The target is the UPF0235 protein KDJ64_02150 from Phyllobacteriaceae.

Target sequence: MTGMPYDISGDEIRLRIRLSPGARKEAIGGTWADEHDRLHLKAAVRAVPEKGLANKALIALLAKRTGVAKSLITLESGSTSRSKTLILPREAAAGIDMLMRESG

Starting minibinder sequence: MRRRRYRRVSPEDAAEFRRMLREAAGNPDGDETPQEFFARLLERFGPRFDALMYNGAPSFLRRQVRRLLRDPEFREIYRRAVQ

The two are predicted to dock like this:
């Protein structure tokens, strides 16, 4: 277990997300560990997993919950995968830390 | 050693560019995706975009543009704007 669902590098963070698309309710919080014990922040969006709709909804949810402008959040990898990596400004880390603890 | 391709930008362009960056960063309720935001900058500044990014944008934003250029659709928007 790596301890955090993100890595800090200079002025940015790389956030790992485990996304549940097509959910009944939007949610974000708590962690999930992959087969390599790397932590992911869990997220659920109502949008279907097609044509980038779930990715767009995820970015919107992250922006709302961290206070970071949507235009500053970029999907780095996992566009067609439940396990995604996003790049956010470093100041998002405090909000992510709070989201991790919400279900703990 | 790499040499910078752009040595300066007009003060008016630099001011407008910085204003647009501050607006985007300061609007957490904004509707723009990163692709839409940078496409709007590309449309506004055209061939001047690279110089403005190099001279006036935080390195974070330059890296974000590089990430967006992995998308063929965004690459075409970029190419058309800076030619």
């Amino acid at each position: 277990m790596t301890g955090m669902p993100y890595d800090i590098s200079g002025d940015e963070i790389r956030l790992r997300i485990r996304l549940s698309p097509g959910a009944r309710k939007e949610a974000i919080g708590g962690t999930w560990a992959d087969e390599h014990d790397r932590l992911h922040l869990k997220a659920a969006v109502r949008a279907v997993p097609e044509k980038g709709l779930a990715n767009k909804a995820l970015i919107a949810l992250l922006a709302k919950r961290t206070g970071v402008a949507k235009s500053l959040i970029t999907l780095e990898s996992g566009s067609t995968s439940r396990s995604k990596t996003l790049i956010l400004p470093r100041e998002a880390a405090a909000g992510i830390d709070m989201l991790m603890r919400e279900s703990g | 050693m790499r040499r910078r391709r752009y040595r300066r930008v007009s003060p008016e362009d630099a001011a407008e560019f910085r204003r647009m960056l501050r607006e985007a960063a300061g609007n957490p309720d904004g509707d723009e995706t990163p692709q839409e935001f940078f496409a709007r900058l590309l449309e506004r500044f055209g061939p001047r975009f690279d110089a403005l990014m190099y001279n006036g944008a935080p390195s974070f934003l330059r890296r974000q543009v590089r990430r967006l250029l992995r998308d063929p659709e965004f690459r075409e928007i970029y190419r058309r704007a800076v030619q």

All the structures and binding effects here are predictions, not measurements.

Trial 1 makes the mutation Y54->H in the binder's third helix, and predicted binding is about the same. Neither ring keeps up a contact with the target, which probably explains the indifference. The starting design remains the current lead.

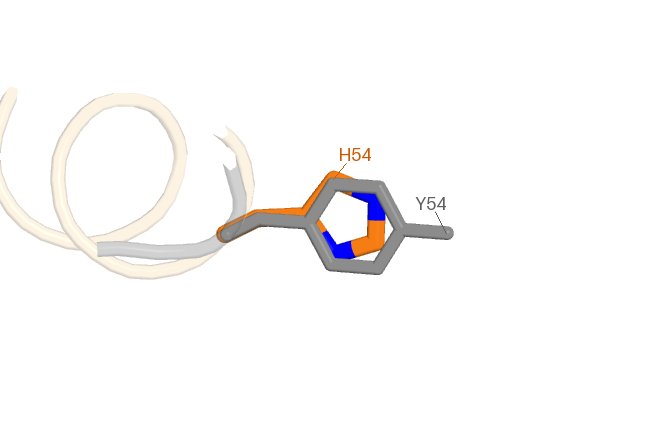
Close-up of Y54->H, with the old side chain gray and the new one orange; target residues, blue when shown, are too distant to appear. In every panel, a dashed line is a polar contact in that particular model; only those that persist from model to model count as bonds in the text.

Trial 2, V65->F in the binder's fourth helix, is favored by the calculation and becomes the current lead. Neither side chain steadily touches the target, so the effect seems indirect. Nearby, the backbone of binder F60 gains a hydrogen bond to target D11, and binder Q64 moves a hydrogen bond from the backbone of target L72 to that of S71. The larger side chain may adjust how this helix sits.

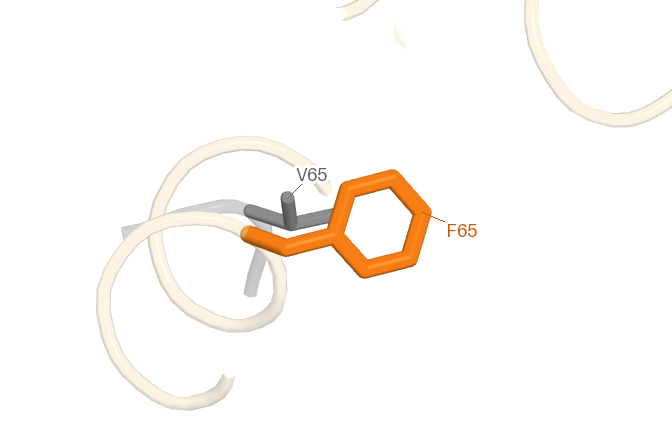
V65->F, with no target residue near enough to draw.

Trial 3 puts G30->Q in a binder loop, and the modelled interaction is essentially unchanged. Glycine's backbone hydrogen bond to target K70 gives way to a glutamine hydrogen bond to target S71. That looks like an even trade, and the mutation is not kept.

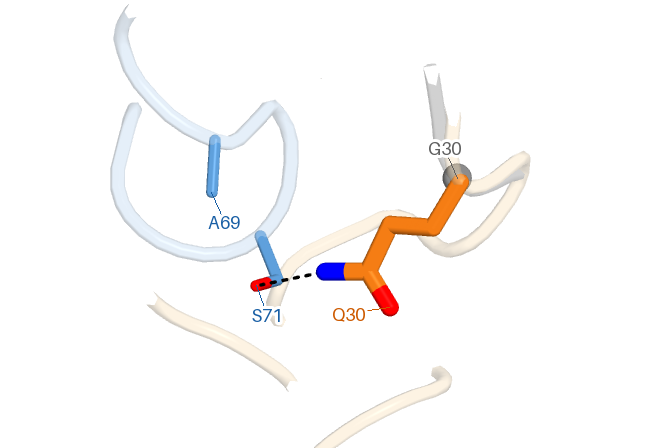
G30->Q beside target A69 and S71.

In trial 4, F60->V in the fourth helix, predicted binding is much weaker. The phenylalanine rests against target E12, L72, L88 and P89, while the valine variant cannot be placed reliably on the target. Valine is hydrophobic too, but probably too short to cover this largely nonpolar patch.

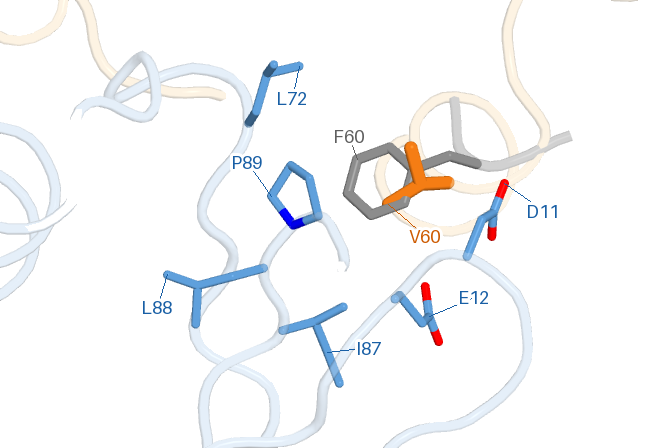
F60->V with target D11, E12, L72, I87, L88 and P89.

Trial 5, P34->I in the second helix, is disfavored by the calculation. Proline lies against target S71, and with isoleucine the binder's position becomes uncertain. There may be too little room here for a bulky, branched side chain.

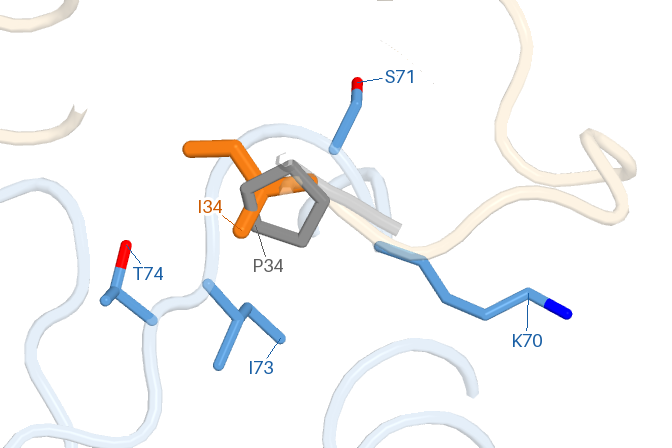
P34->I near target K70, S71, I73 and T74.

Trial 6 is F60->Y, and the modelled interaction gets much weaker. One added hydroxyl leaves the complex with no dependable arrangement. Among target L72, L88 and P89, that polar group may be crowded or lack a hydrogen-bond partner. Taken with valine, this suggests that both shape and nonpolar character matter.

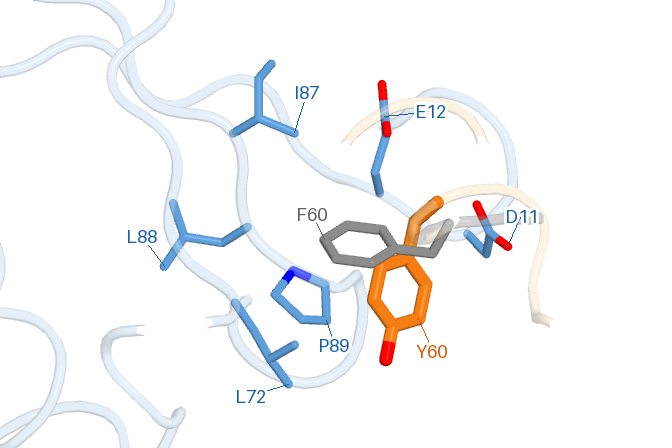
F60->Y among target D11, E12, L72, I87, L88 and P89.

Trial 7, L61->K in the fourth helix, is strongly disfavored by the calculation. The leucine only grazes target L72, yet the lysine variant finds no convincing fit. Losing so slight a contact hardly explains that; the likelier cost is a charge in hydrophobic surroundings.

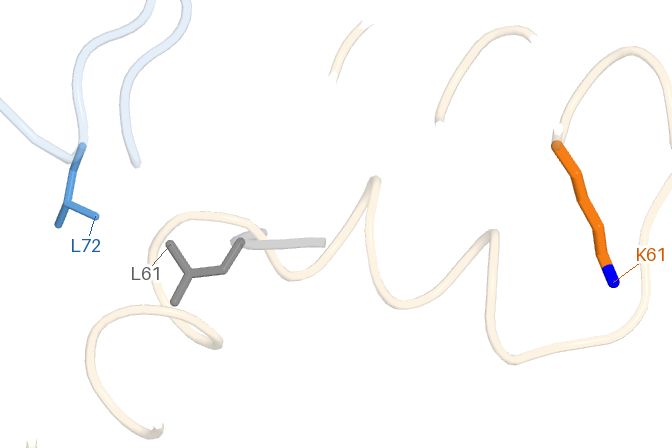
L61->K near target L72, with the variant laid onto the earlier design's pose.

With trial 8, R67->K in the same helix, predicted binding is far weaker. Arginine forms a salt bridge with target E12 and leans on I87, though it also lies near the positive target R14. With lysine, the binding geometry is unresolved. Perhaps it keeps the repulsion without matching arginine's reach and broad contact surface.

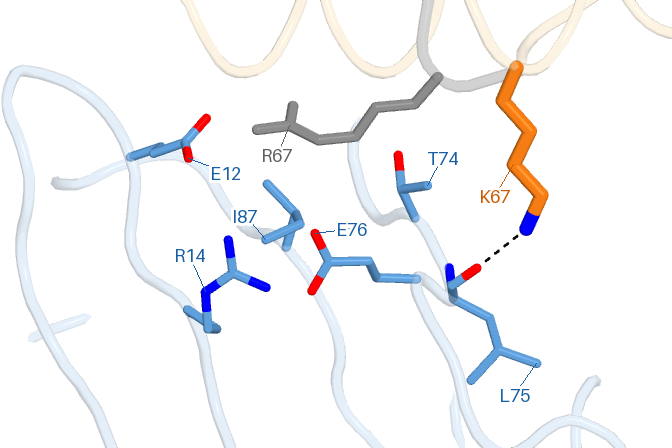
R67->K facing target E12, R14, T74, L75, E76 and I87.

Trial 9 brings N27->Y to the binder loop, and the modelled interaction weakens sharply. Asparagine just brushes target A69, and the tyrosine variant has no trustworthy placement. The contacts do not explain a loss this large.

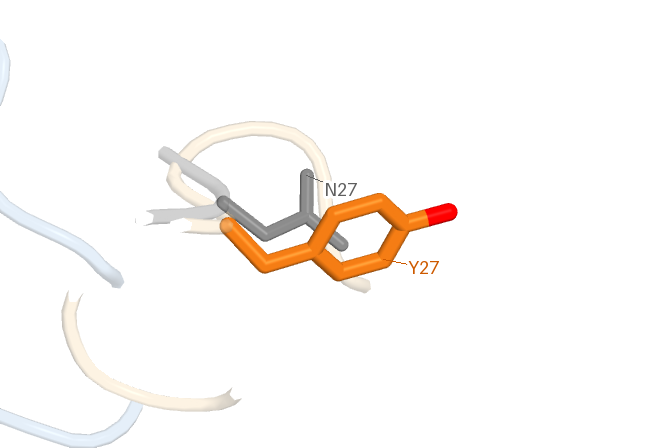
N27->Y, with no target residue in drawing range.

Trial 10, G30->D in the same loop, is heavily disfavored by the calculation. Where glycine's backbone bonds to target K70, aspartate leaves no clear bound arrangement. Since glutamine is tolerated, the trouble may be aspartate's charge or its effect on loop shape. A nearby target lysine does not guarantee a salt bridge.

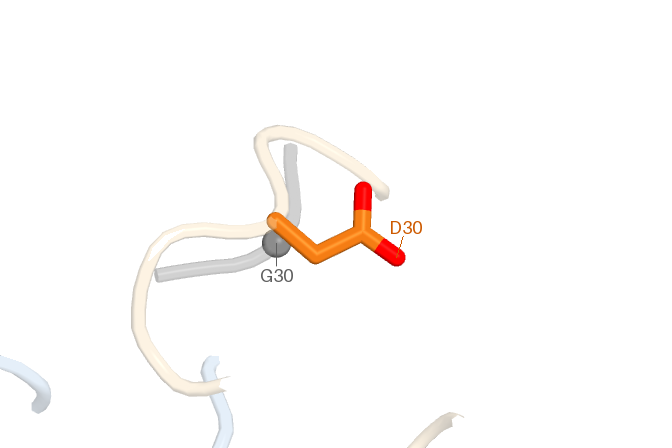
G30->D, with no target residue close enough to show.

In trial 11, R67->E, predicted binding is weaker. Glutamate gives up the salt bridge to target E12 and the contact with I87, settling against target T74 and E76. Elsewhere, binder E32, F37 and S59 gain contacts with target S71, L72 and D11 respectively, while binder R63 loses its salt bridge to D11. Placing a negative charge beside E76 plausibly outweighs the gains.

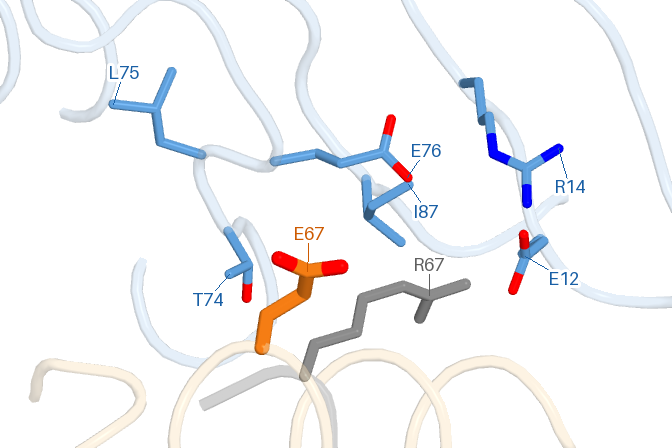
R67->E opposite target E12, R14, T74, L75, E76 and I87.

Trial 12, L68->F in the fourth helix, makes the modelled interaction much weaker. Leucine has no lasting contact with the target, yet the variant cannot be positioned with confidence. No lost contact accounts for this, though the ring might disturb the binder's own packing.

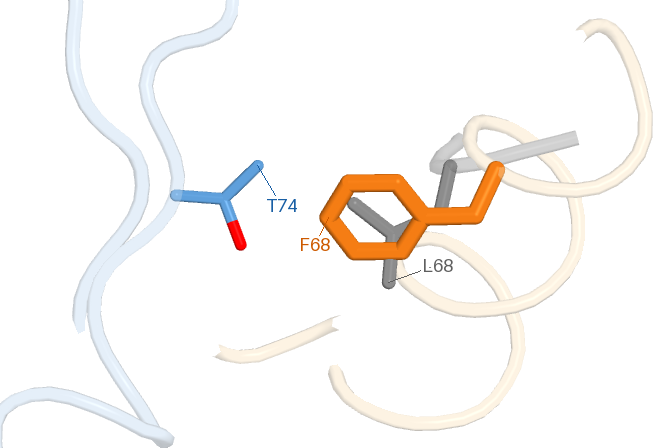
L68->F near target T74.

Trial 13 makes Q64->T, also in the fourth helix, and the calculation strongly disfavors it. Glutamine hydrogen-bonds to both target T74 and the backbone of target S71. Threonine is polar but probably too short to span those partners, and no reliable complex emerges.

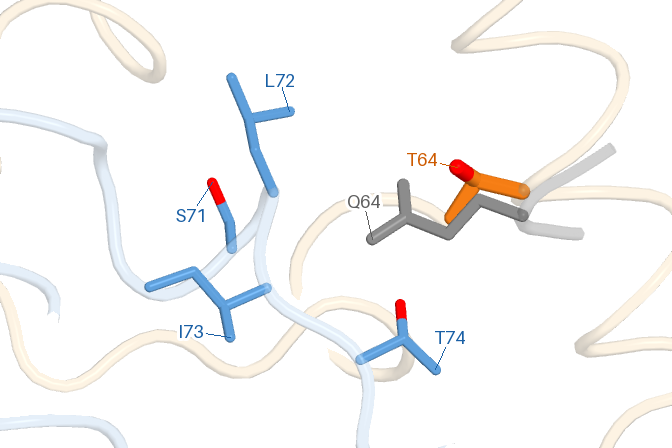
Q64->T alongside target S71, L72, I73 and T74.

For trial 14, P34->L, predicted binding is much weaker. Proline's contact with target S71 again gives way to an uncertain placement. Leucine and isoleucine together suggest that the second helix approaches the target too closely to accept more bulk here.

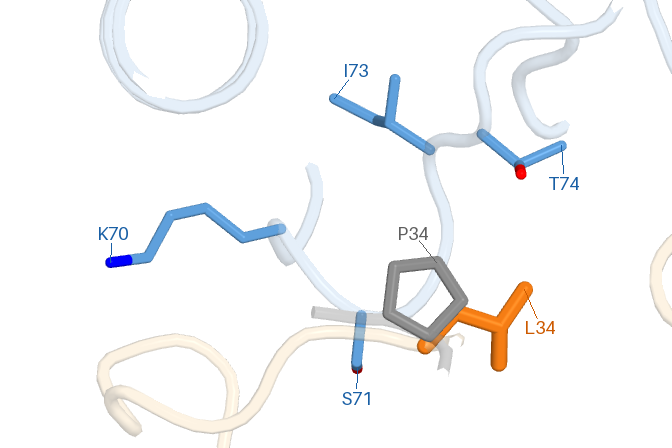
P34->L with target K70, S71, I73 and T74.

Trial 15 is R67->I, and the modelled interaction gets much stronger, so it joins V65->F in the current lead. Isoleucine trades arginine's contacts with target E12 and I87 for contacts with T74 and E76 on a target strand. Glutamate reaches those same residues, but isoleucine brings no charge to repel target E76 or R14, which may be its advantage.

The surrounding interface shifts too. Binder L21 and F37 now touch target L72, and binder E32 rests on target S71. Meanwhile binder F60 loses target L88, binder R63 loses its salt bridge to target D11, and binder Q64 loses its bond to the target S71 backbone.

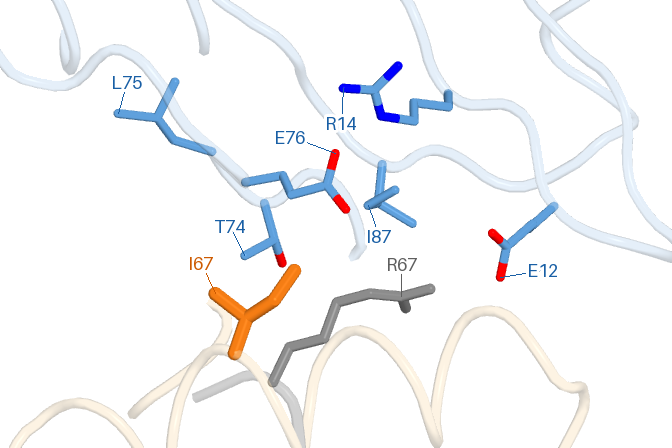
R67->I facing target E12, R14, T74, L75, E76 and I87.

Trial 16, P34->A, is favored by the calculation and is carried into the current lead. Alanine keeps proline's contact with target S71, and binder Q64 regains its hydrogen bond to that residue's backbone, although the contacts just gained by binder L21, E32 and F37 disappear. A small side chain may let the helix settle more comfortably, consistent with the losses from isoleucine and leucine.

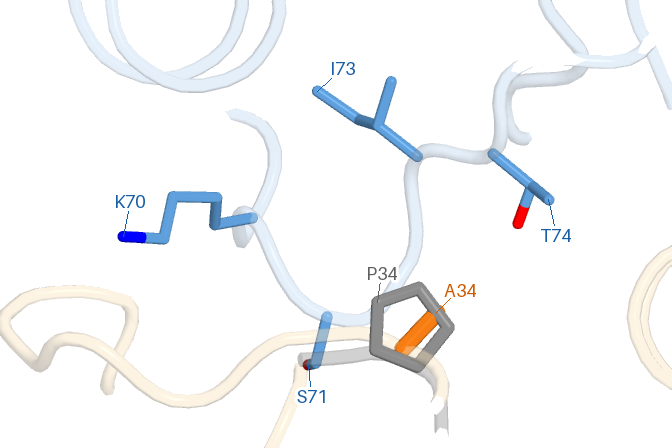
P34->A beside target K70, S71, I73 and T74.

Trial 17, S59->H in the fourth helix, leaves predicted binding about level and is not kept. Serine hydrogen-bonds to target D11 through both backbone and side chain, whereas histidine only skims target D11 and E12. Those bonds apparently add little, perhaps because water competes for them.

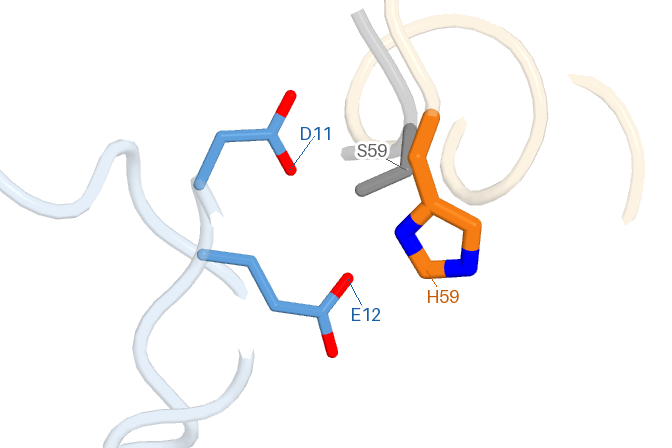
S59->H near target D11 and E12.

In trial 18, E32->K in the binder loop, the modelled interaction gets weaker. The backbone-to-backbone hydrogen bond with target S71 survives. Binder G30 gains a bond to target K70 and binder I67 reaches target I87, but binder S59 and F60 each lose a contact with target D11. Reversing the charge near the positive K70 may be unfavorable, though the contacts do not settle the cause.

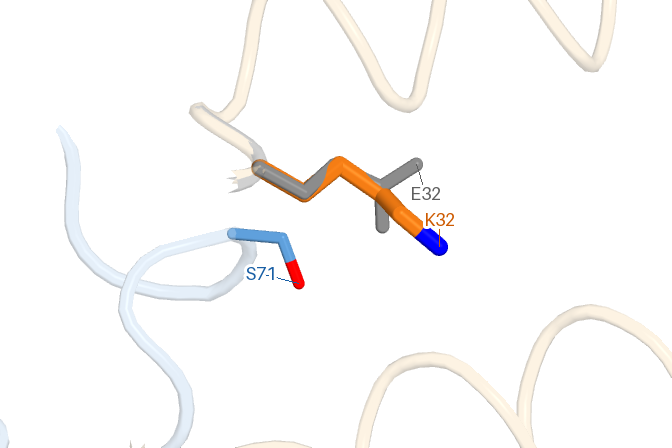
E32->K next to target S71.

Trial 19, L61->A, makes no appreciable difference to predicted binding, and the current lead stands. Leucine's faint contact with target L72 vanishes. Binder A25 picks up L72 and binder E36 forms a salt bridge with target K56, while binder S59 and F60 lose contacts with target D11. Leucine's bulk thus seems dispensable, which points to charge or length as lysine's problem here.

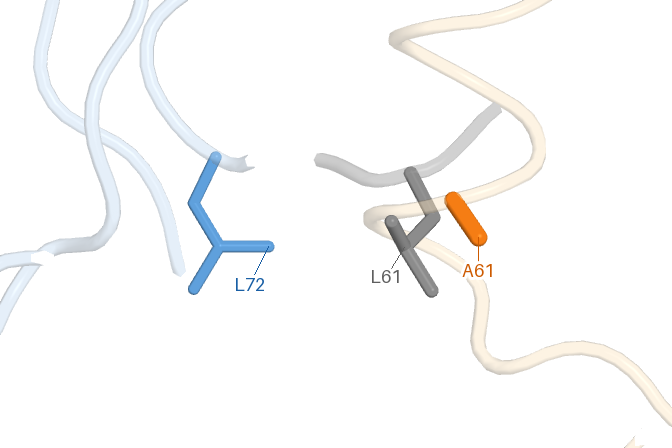
L61->A near target L72.

The best design overall carries P34->A, V65->F and R67->I. Its predicted binding is much stronger than that of the starting design, and its interface is modelled with confidence.

Final sequence: MRRRRYRRVSPEDAAEFRRMLREAAGNPDGDETAQEFFARLLERFGPRFDALMYNGAPSFLRRQFRILLRDPEFREIYRRAVQ

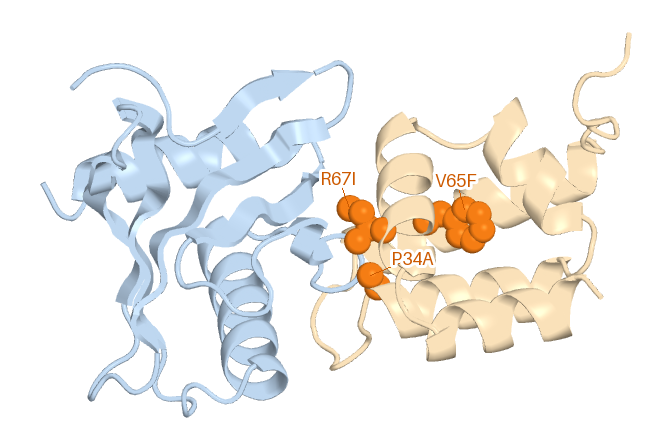
The whole final complex, with the target pale blue, the binder pale orange, and the side chains from P34->A, V65->F and R67->I as orange spheres.

So what does this target want from a binder? Along the binder's fourth helix, the predictions favor phenylalanine at 60 against target E12, L72 and P89, and glutamine at 64, long enough to link target S71 and T74. At 67 they favor an uncharged, hydrophobic isoleucine over target T74 and E76, and at 65 a phenylalanine that seems to help indirectly. In the second helix, they favor a small residue at 34 against target S71.

The final model also has salt bridges from binder R63 to target E12 and E76 and from binder D31 to target K70. Binder F37 touches target S71, and binder R70 bonds to the backbone of target E76, but no trial tests these binder positions.

The predictions argue against valine or tyrosine at binder position 60, threonine at 64, bulk at 34 and charge at 67. They also disfavor lysine at 32 or 61, aspartate at 30, and the aromatic replacements at 27 and 68, so even a position with little target contact is not necessarily free to change.